Interviewer: The target, a DUF503 domain-containing protein, reads: MHSTILTMNLSLPGCASLKEKRQRMGGLHERFGRNPAVAVCESGERDRLEASEWTFVVTGISQQKVDSLCSEIEEKLQRTVDGRVLDVSRQTL

The starting design, an 85-residue minibinder, reads: EEEEEEEEEELDEDEAAYVVAMMILLIVEMKRGRFDEEDVEETLEDVEEFLQRNTPNAGDPEFKQLKRLFKIFKAMYEKAKKRKQ

Modelled complex:
């Protein structure tokens, strides 16, 4: 089994309340966490309005499939998030 | 003639989400070289108990996700412990 830890740091410009932050971040866990190959949670910056950190643990039967899924997550998140992706890091295990 | 047991037929989704989040947060700490062994050992026990209680749900996709994550969590901990020596 192959696995990679994908960490993404987000900027949420203009986010003015925790309610708005939850709305802008809503659905990430459900959107990505329903895939048995992907485990996900917000892993940092929970107490800030204009930032959020999310970590994905991605698994698969080959590193190529893991890398493809990581790229899919990154592209989908960049396209759909109400904010900006500031940093992406991967650590292969 | 039959025992009425019960209510553990379905996987508790809230507890599953909680143990997933605990493991991910500790994986991040271990990746960064900053982890508390007592927190990790406690989480190992909690996840093992959760998996044991939910063995009837072994075909459930969420159970499979948890079991995959747990293998990764244990492997990272063993690697992190060796680095401290």

Where do they meet?

Designer: The binder's first and third helices lie across target strands bearing Ile5, Ala39, Cys41, Thr55 and Val57, and reach the loop around Pro36. All structures and binding outcomes here are predictions, with no measured affinities behind them.

Interviewer: What do K31L and E62Y do?

Designer: They are predicted to improve binding, making this mutant the current lead. Leu31 keeps lysine's contacts with target Ile5 and Gln91, minus the charge. Tyr62 reaches target His29, Gly33 and Arg34, where glutamate had no steady partner. Either edit could be responsible.

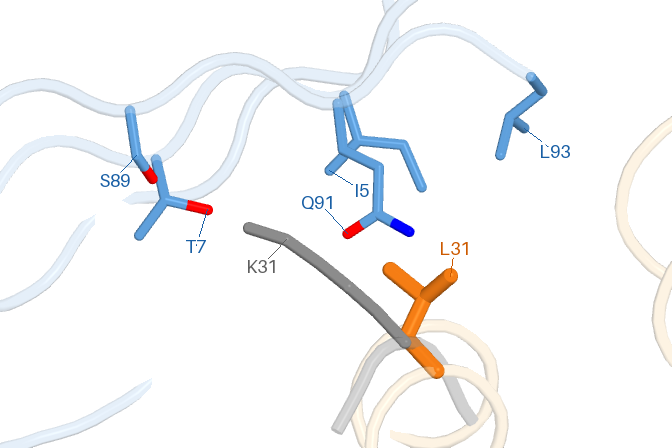
K31L near target Ile5 and Gln91, with the old side chain gray, the new one orange and target residues blue. In every panel, a dashed line is a polar contact in that particular model; the text goes by what most predictions agree on, which may be fewer bonds.

Interviewer: And Q65M with R68M?

Designer: Predicted binding is about unchanged, so neither is kept. Gln65 loses its hydrogen bonds to the target backbone at Gly33, Asn35 and Val38, and Arg68 its bond to target Thr59. Nonpolar packing by the methionines may compensate.

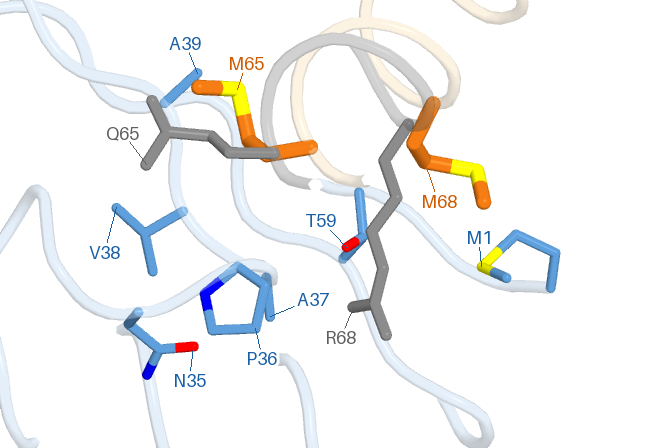
Q65M and R68M near target Met1, Pro36, Ala39 and Thr59.

Interviewer: What about A17F and A21E?

Designer: This pair is predicted to improve binding and joins the current lead. Phe17 rests against target His29, which alanine only grazed. Glu21 still touches target Cys41 and adds a salt bridge to Arg46. Both longer side chains plausibly help.

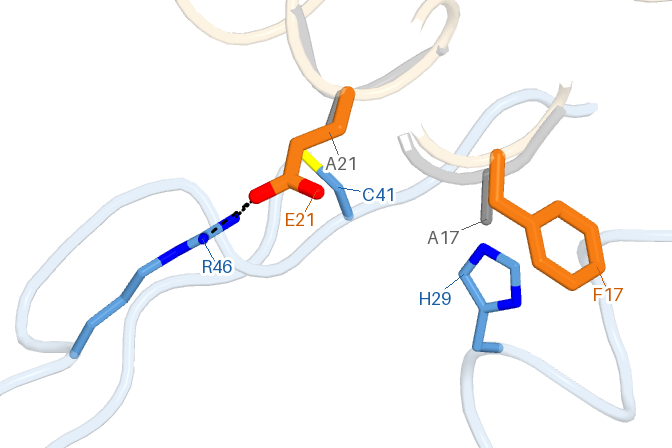
A17F and A21E near target His29, Cys41 and Arg46.

Interviewer: How do I27M and R68I fare?

Designer: They are predicted to improve binding, and both carry forward. Position 27 shifts from target Ile5 to Val57. Ile68 gives up arginine's hydrogen bond but lies against target Met1, Pro36 and Thr59, suggesting that nonpolar contact suffices there.

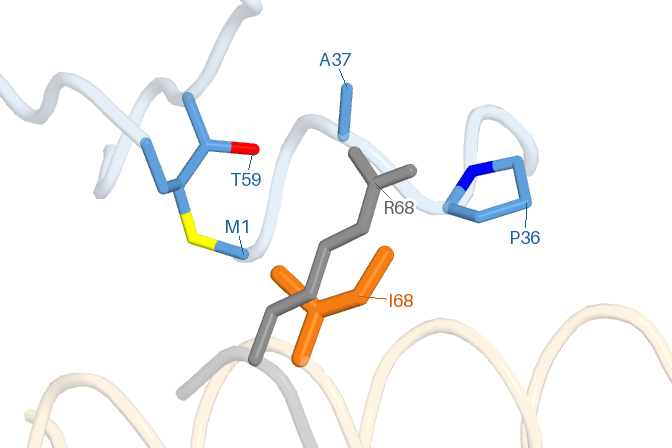
R68I near target Met1, Pro36 and Thr59.

Interviewer: Next, I24T, L25E and K79L?

Designer: These are predicted to impair binding severely, leaving no reliable docking arrangement. In the current lead, Ile24 covers target Ala39, Val40, Cys41, Thr55 and Val57, Leu25 touches Ser43, and Lys79 has no steady partner. Making the first two polar probably undermines that largely nonpolar patch.

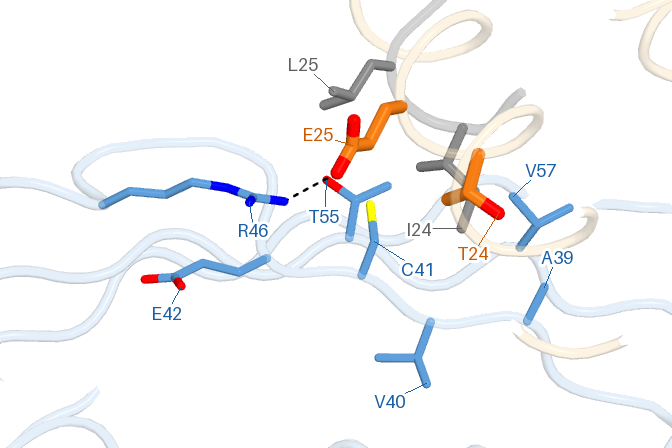
I24T and L25E near target Ala39, Cys41, Thr55 and Val57.

Interviewer: And V20T, V28L and K79R?

Designer: The trio is predicted to improve binding and is adopted. Leu28 settles onto target Thr55, which valine hardly reached. Position 20 still just brushes target Ala39 and Val40, and 79 stays unengaged, so leucine's extra length is the likeliest explanation, though it isn't tested alone.

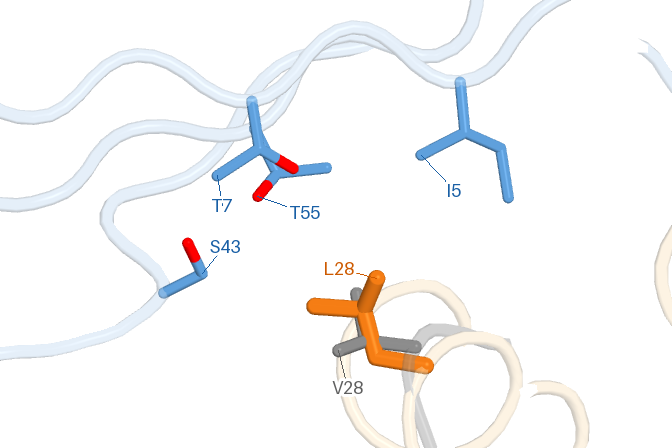
V28L near target Ile5, Thr7 and Thr55.

Interviewer: What happens with E21L and L69S?

Designer: They are predicted to impair binding greatly, and the binder's placement becomes uncertain. Leucine cannot form Glu21's salt bridge to target Arg46, while serine is small and polar where Leu69 covered target Ala39 and Val57. Either loss could matter.

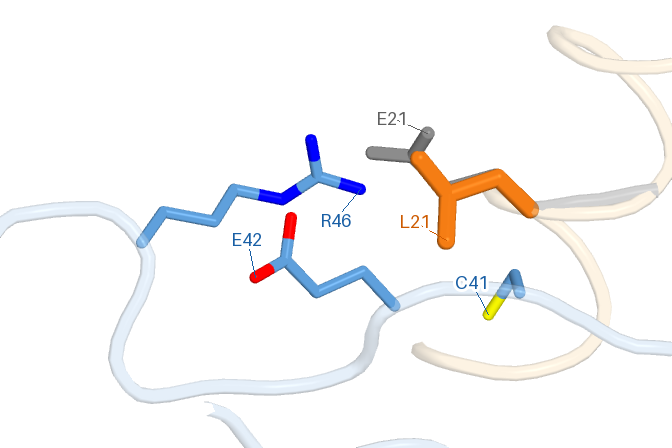
E21L, overlaid on the earlier design's pose, near target Cys41 and Arg46.

Interviewer: What of I24H and P61Q?

Designer: This mutant is predicted to impair binding sharply, with no trustworthy pose. Histidine puts a polar ring at Ile24's spot over target Ala39 and Val57, which seems more disruptive than replacing Pro61 against target Pro36.

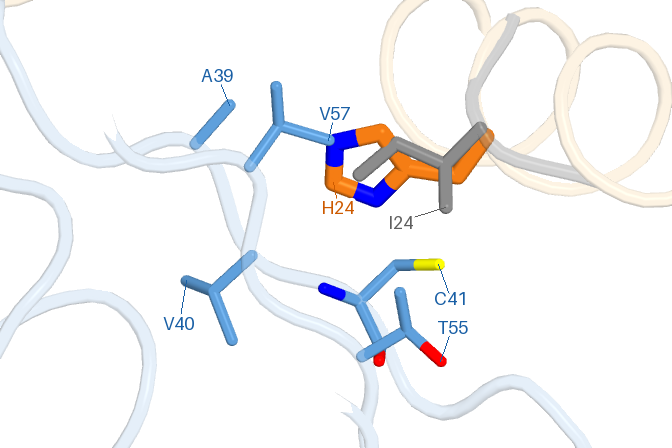
I24H, overlaid on the earlier design's pose, near target Ala39, Cys41 and Val57.

Interviewer: And L25Y with L69Y?

Designer: The tyrosines are predicted to impair binding heavily, and no dependable complex emerges. The leucines sat against target Ser43 and against Ala39 and Val57, respectively. One or both sites may lack room for a hydroxyl-bearing ring.

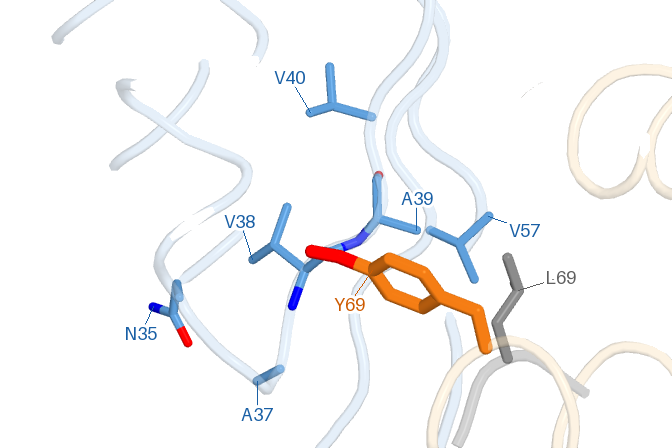
L69Y near target Ala39, Val40 and Val57.

Interviewer: How about K64F and Q65I?

Designer: They are predicted to impair binding and are dropped. Phe64 touches target Pro36 just as lysine did. Ile65 lies along target Pro36 through Ala39 but lacks glutamine's hydrogen bonds to the backbone. That may cost something, although the earlier methionine pair lost them without a net penalty.

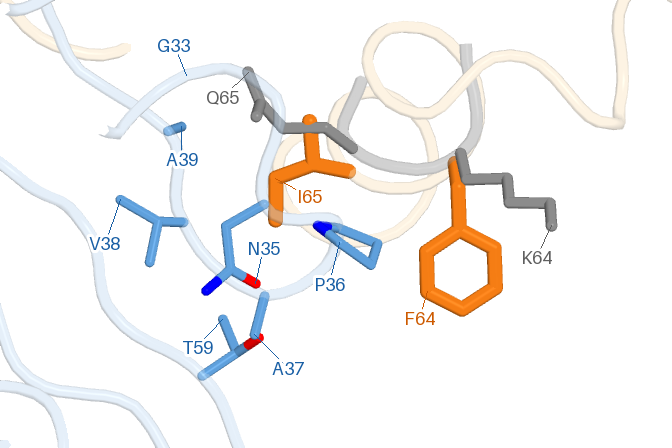
K64F and Q65I near target Gly33, Asn35, Pro36 and Val38.

Interviewer: What follows from E5G, D46S, Q52K and Y62K?

Designer: Predicted binding stays about level, and the current lead stands. The first three positions have no steady target contact before or after. Lys62 only skims target Gly33, whereas tyrosine leaned on Gly33 and Arg34, so that ring appears dispensable.

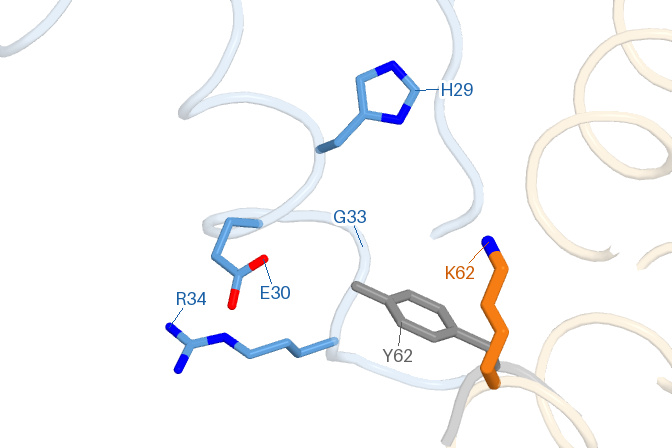
Y62K near target Gly33 and Arg34.

Interviewer: And E1N, E5G, I72V and K84R?

Designer: Together they are predicted to improve binding and enter the current lead. Only position 72 meets the target: isoleucine grazed Met1, Ser3, Val57, Thr59 and Leu93, while valine seats on Ser3. The smaller residue may fit better, but the contacts don't settle the cause.

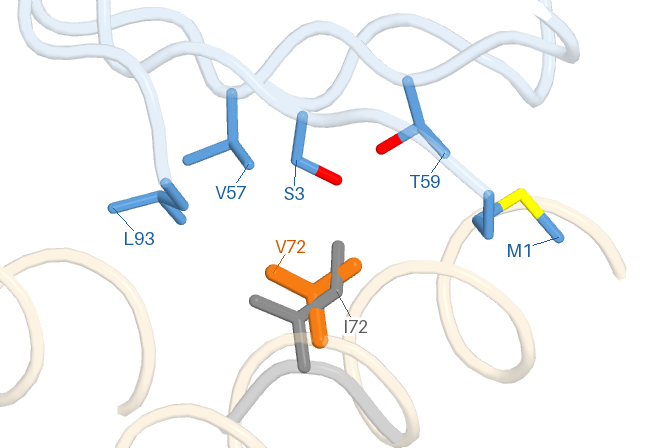
I72V near target Ser3, Val57 and Thr59.

Interviewer: What about E21K, I24F, P61K and L69I?

Designer: The set is predicted to impair binding drastically, without a credible pose. Lys21 puts positive charge where glutamate paired with target Arg46, and Phe24 may crowd the patch around target Cys41. Replacing the lightly engaged Pro61, or swapping Leu69 for its isomer, looks milder.

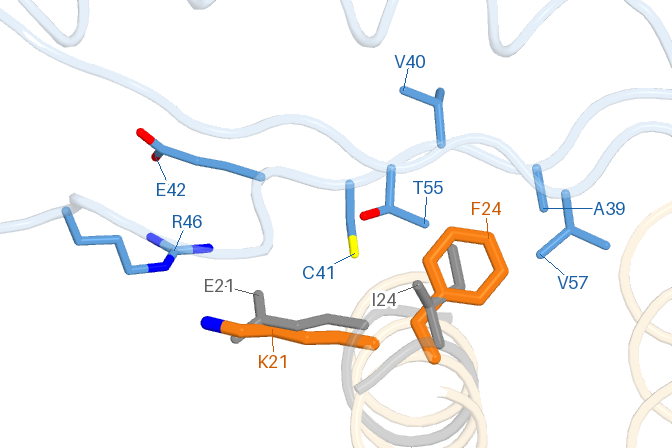
I24F and E21K near target Cys41, Arg46 and Val57.

Interviewer: How do L28Y and I68T compare?

Designer: They are predicted to impair binding substantially. Tyr28 gains hydrogen bonds to target Thr7 and Thr55, but Thr68 keeps only Thr59, losing Pro36. Binder Leu31 also leaves target Ile5, and binder Gln65 loses its bond to Asn35. The new bonds apparently don't repay the disruption.

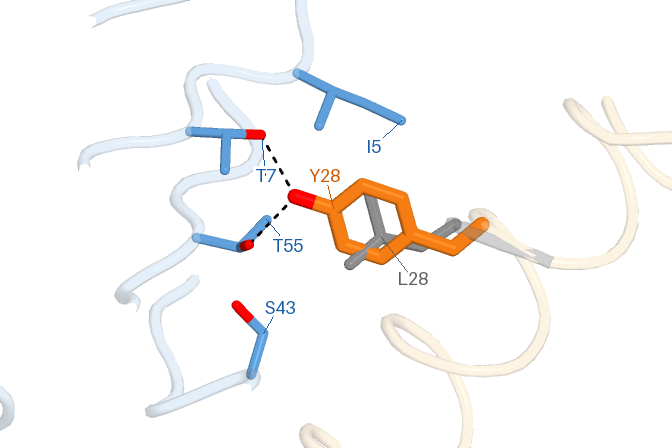
L28Y near target Ile5, Thr7 and Thr55.

Interviewer: And L28F with P61G?

Designer: These edits are predicted to impair binding. Phe28 adds target Ile5 to leucine's Thr55 contact, yet binder Leu31 again loses Ile5, suggesting that a ring at 28 displaces its neighbor. Position 61 still only brushes target Arg34 and Pro36.

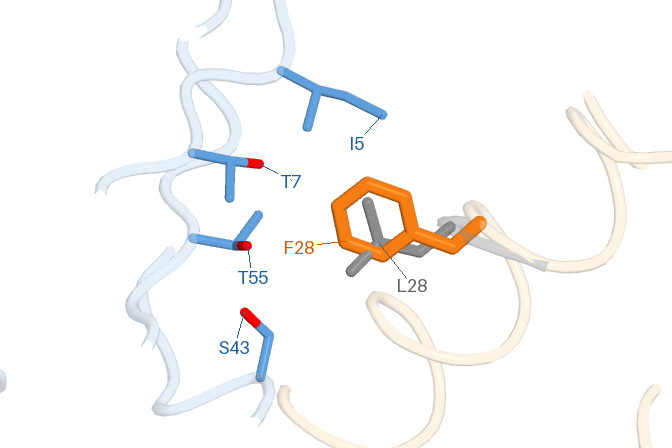
L28F near target Ile5 and Thr55.

Interviewer: What do L69I and V72T do?

Designer: They leave predicted binding essentially unchanged and aren't kept. Ile69 preserves leucine's contacts with target Ala39 and Val57, while Thr72 hydrogen-bonds to target Ser3, which valine rested against. Similar size probably explains the tolerance.

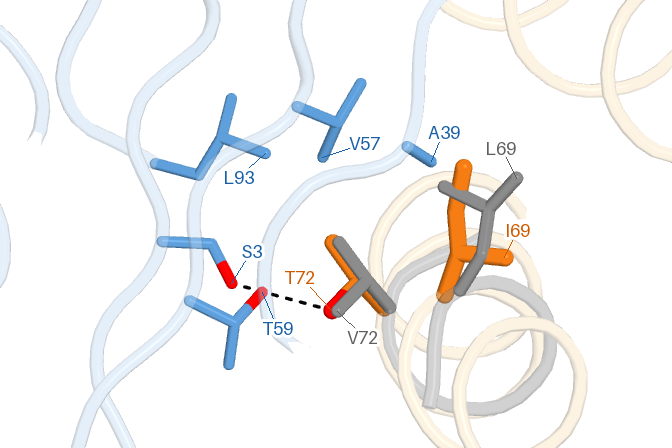
L69I and V72T near target Ser3, Ala39 and Val57.

Interviewer: Which design comes out best overall?

Designer: The mutant that adds E1N, E5G, I72V and K84R to the earlier adopted edits. It is predicted to bind far better than the start, with a confidently modelled interface, and reads: NEEEGEEEEELDEDEAFYVTEMMILLMLEMLRGRFDEEDVEETLEDVEEFLQRNTPNAGDPYFKQLKILFKVFKAMYERAKKRRQ

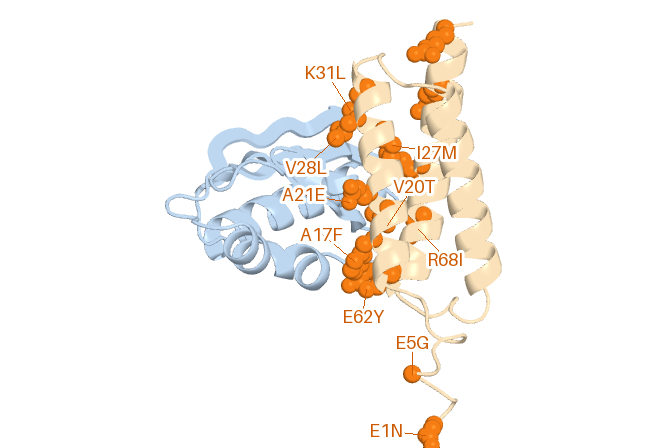
The final complex, with the target pale blue, the binder pale orange and side chains that differ from the start as orange spheres.

Interviewer: So what does this target want from a binder?

Designer: The predictions favor medium-sized aliphatic side chains over its strands: binder Ile24 on the patch around target Cys41, leucine or isoleucine at 69 on Ala39 and Val57, and Leu28 on Thr55. Binder Met27, Leu31 and Met76 cover target Ile5, Ile68 meets Pro36 and Thr59, and valine or threonine at 72 suits Ser3.

Around that core, they favor binder Glu21 opposite target Arg46, Phe17 against His29, and Gln65 bonding to the backbone, though methionine is tolerated there alongside Met68. Since edits come in groups, each preference is an inference. The things to avoid appear to be losing the acid at 21, polar or aromatic replacements at 24, 25 and 69, and rings at 28, even ones that bring new hydrogen bonds.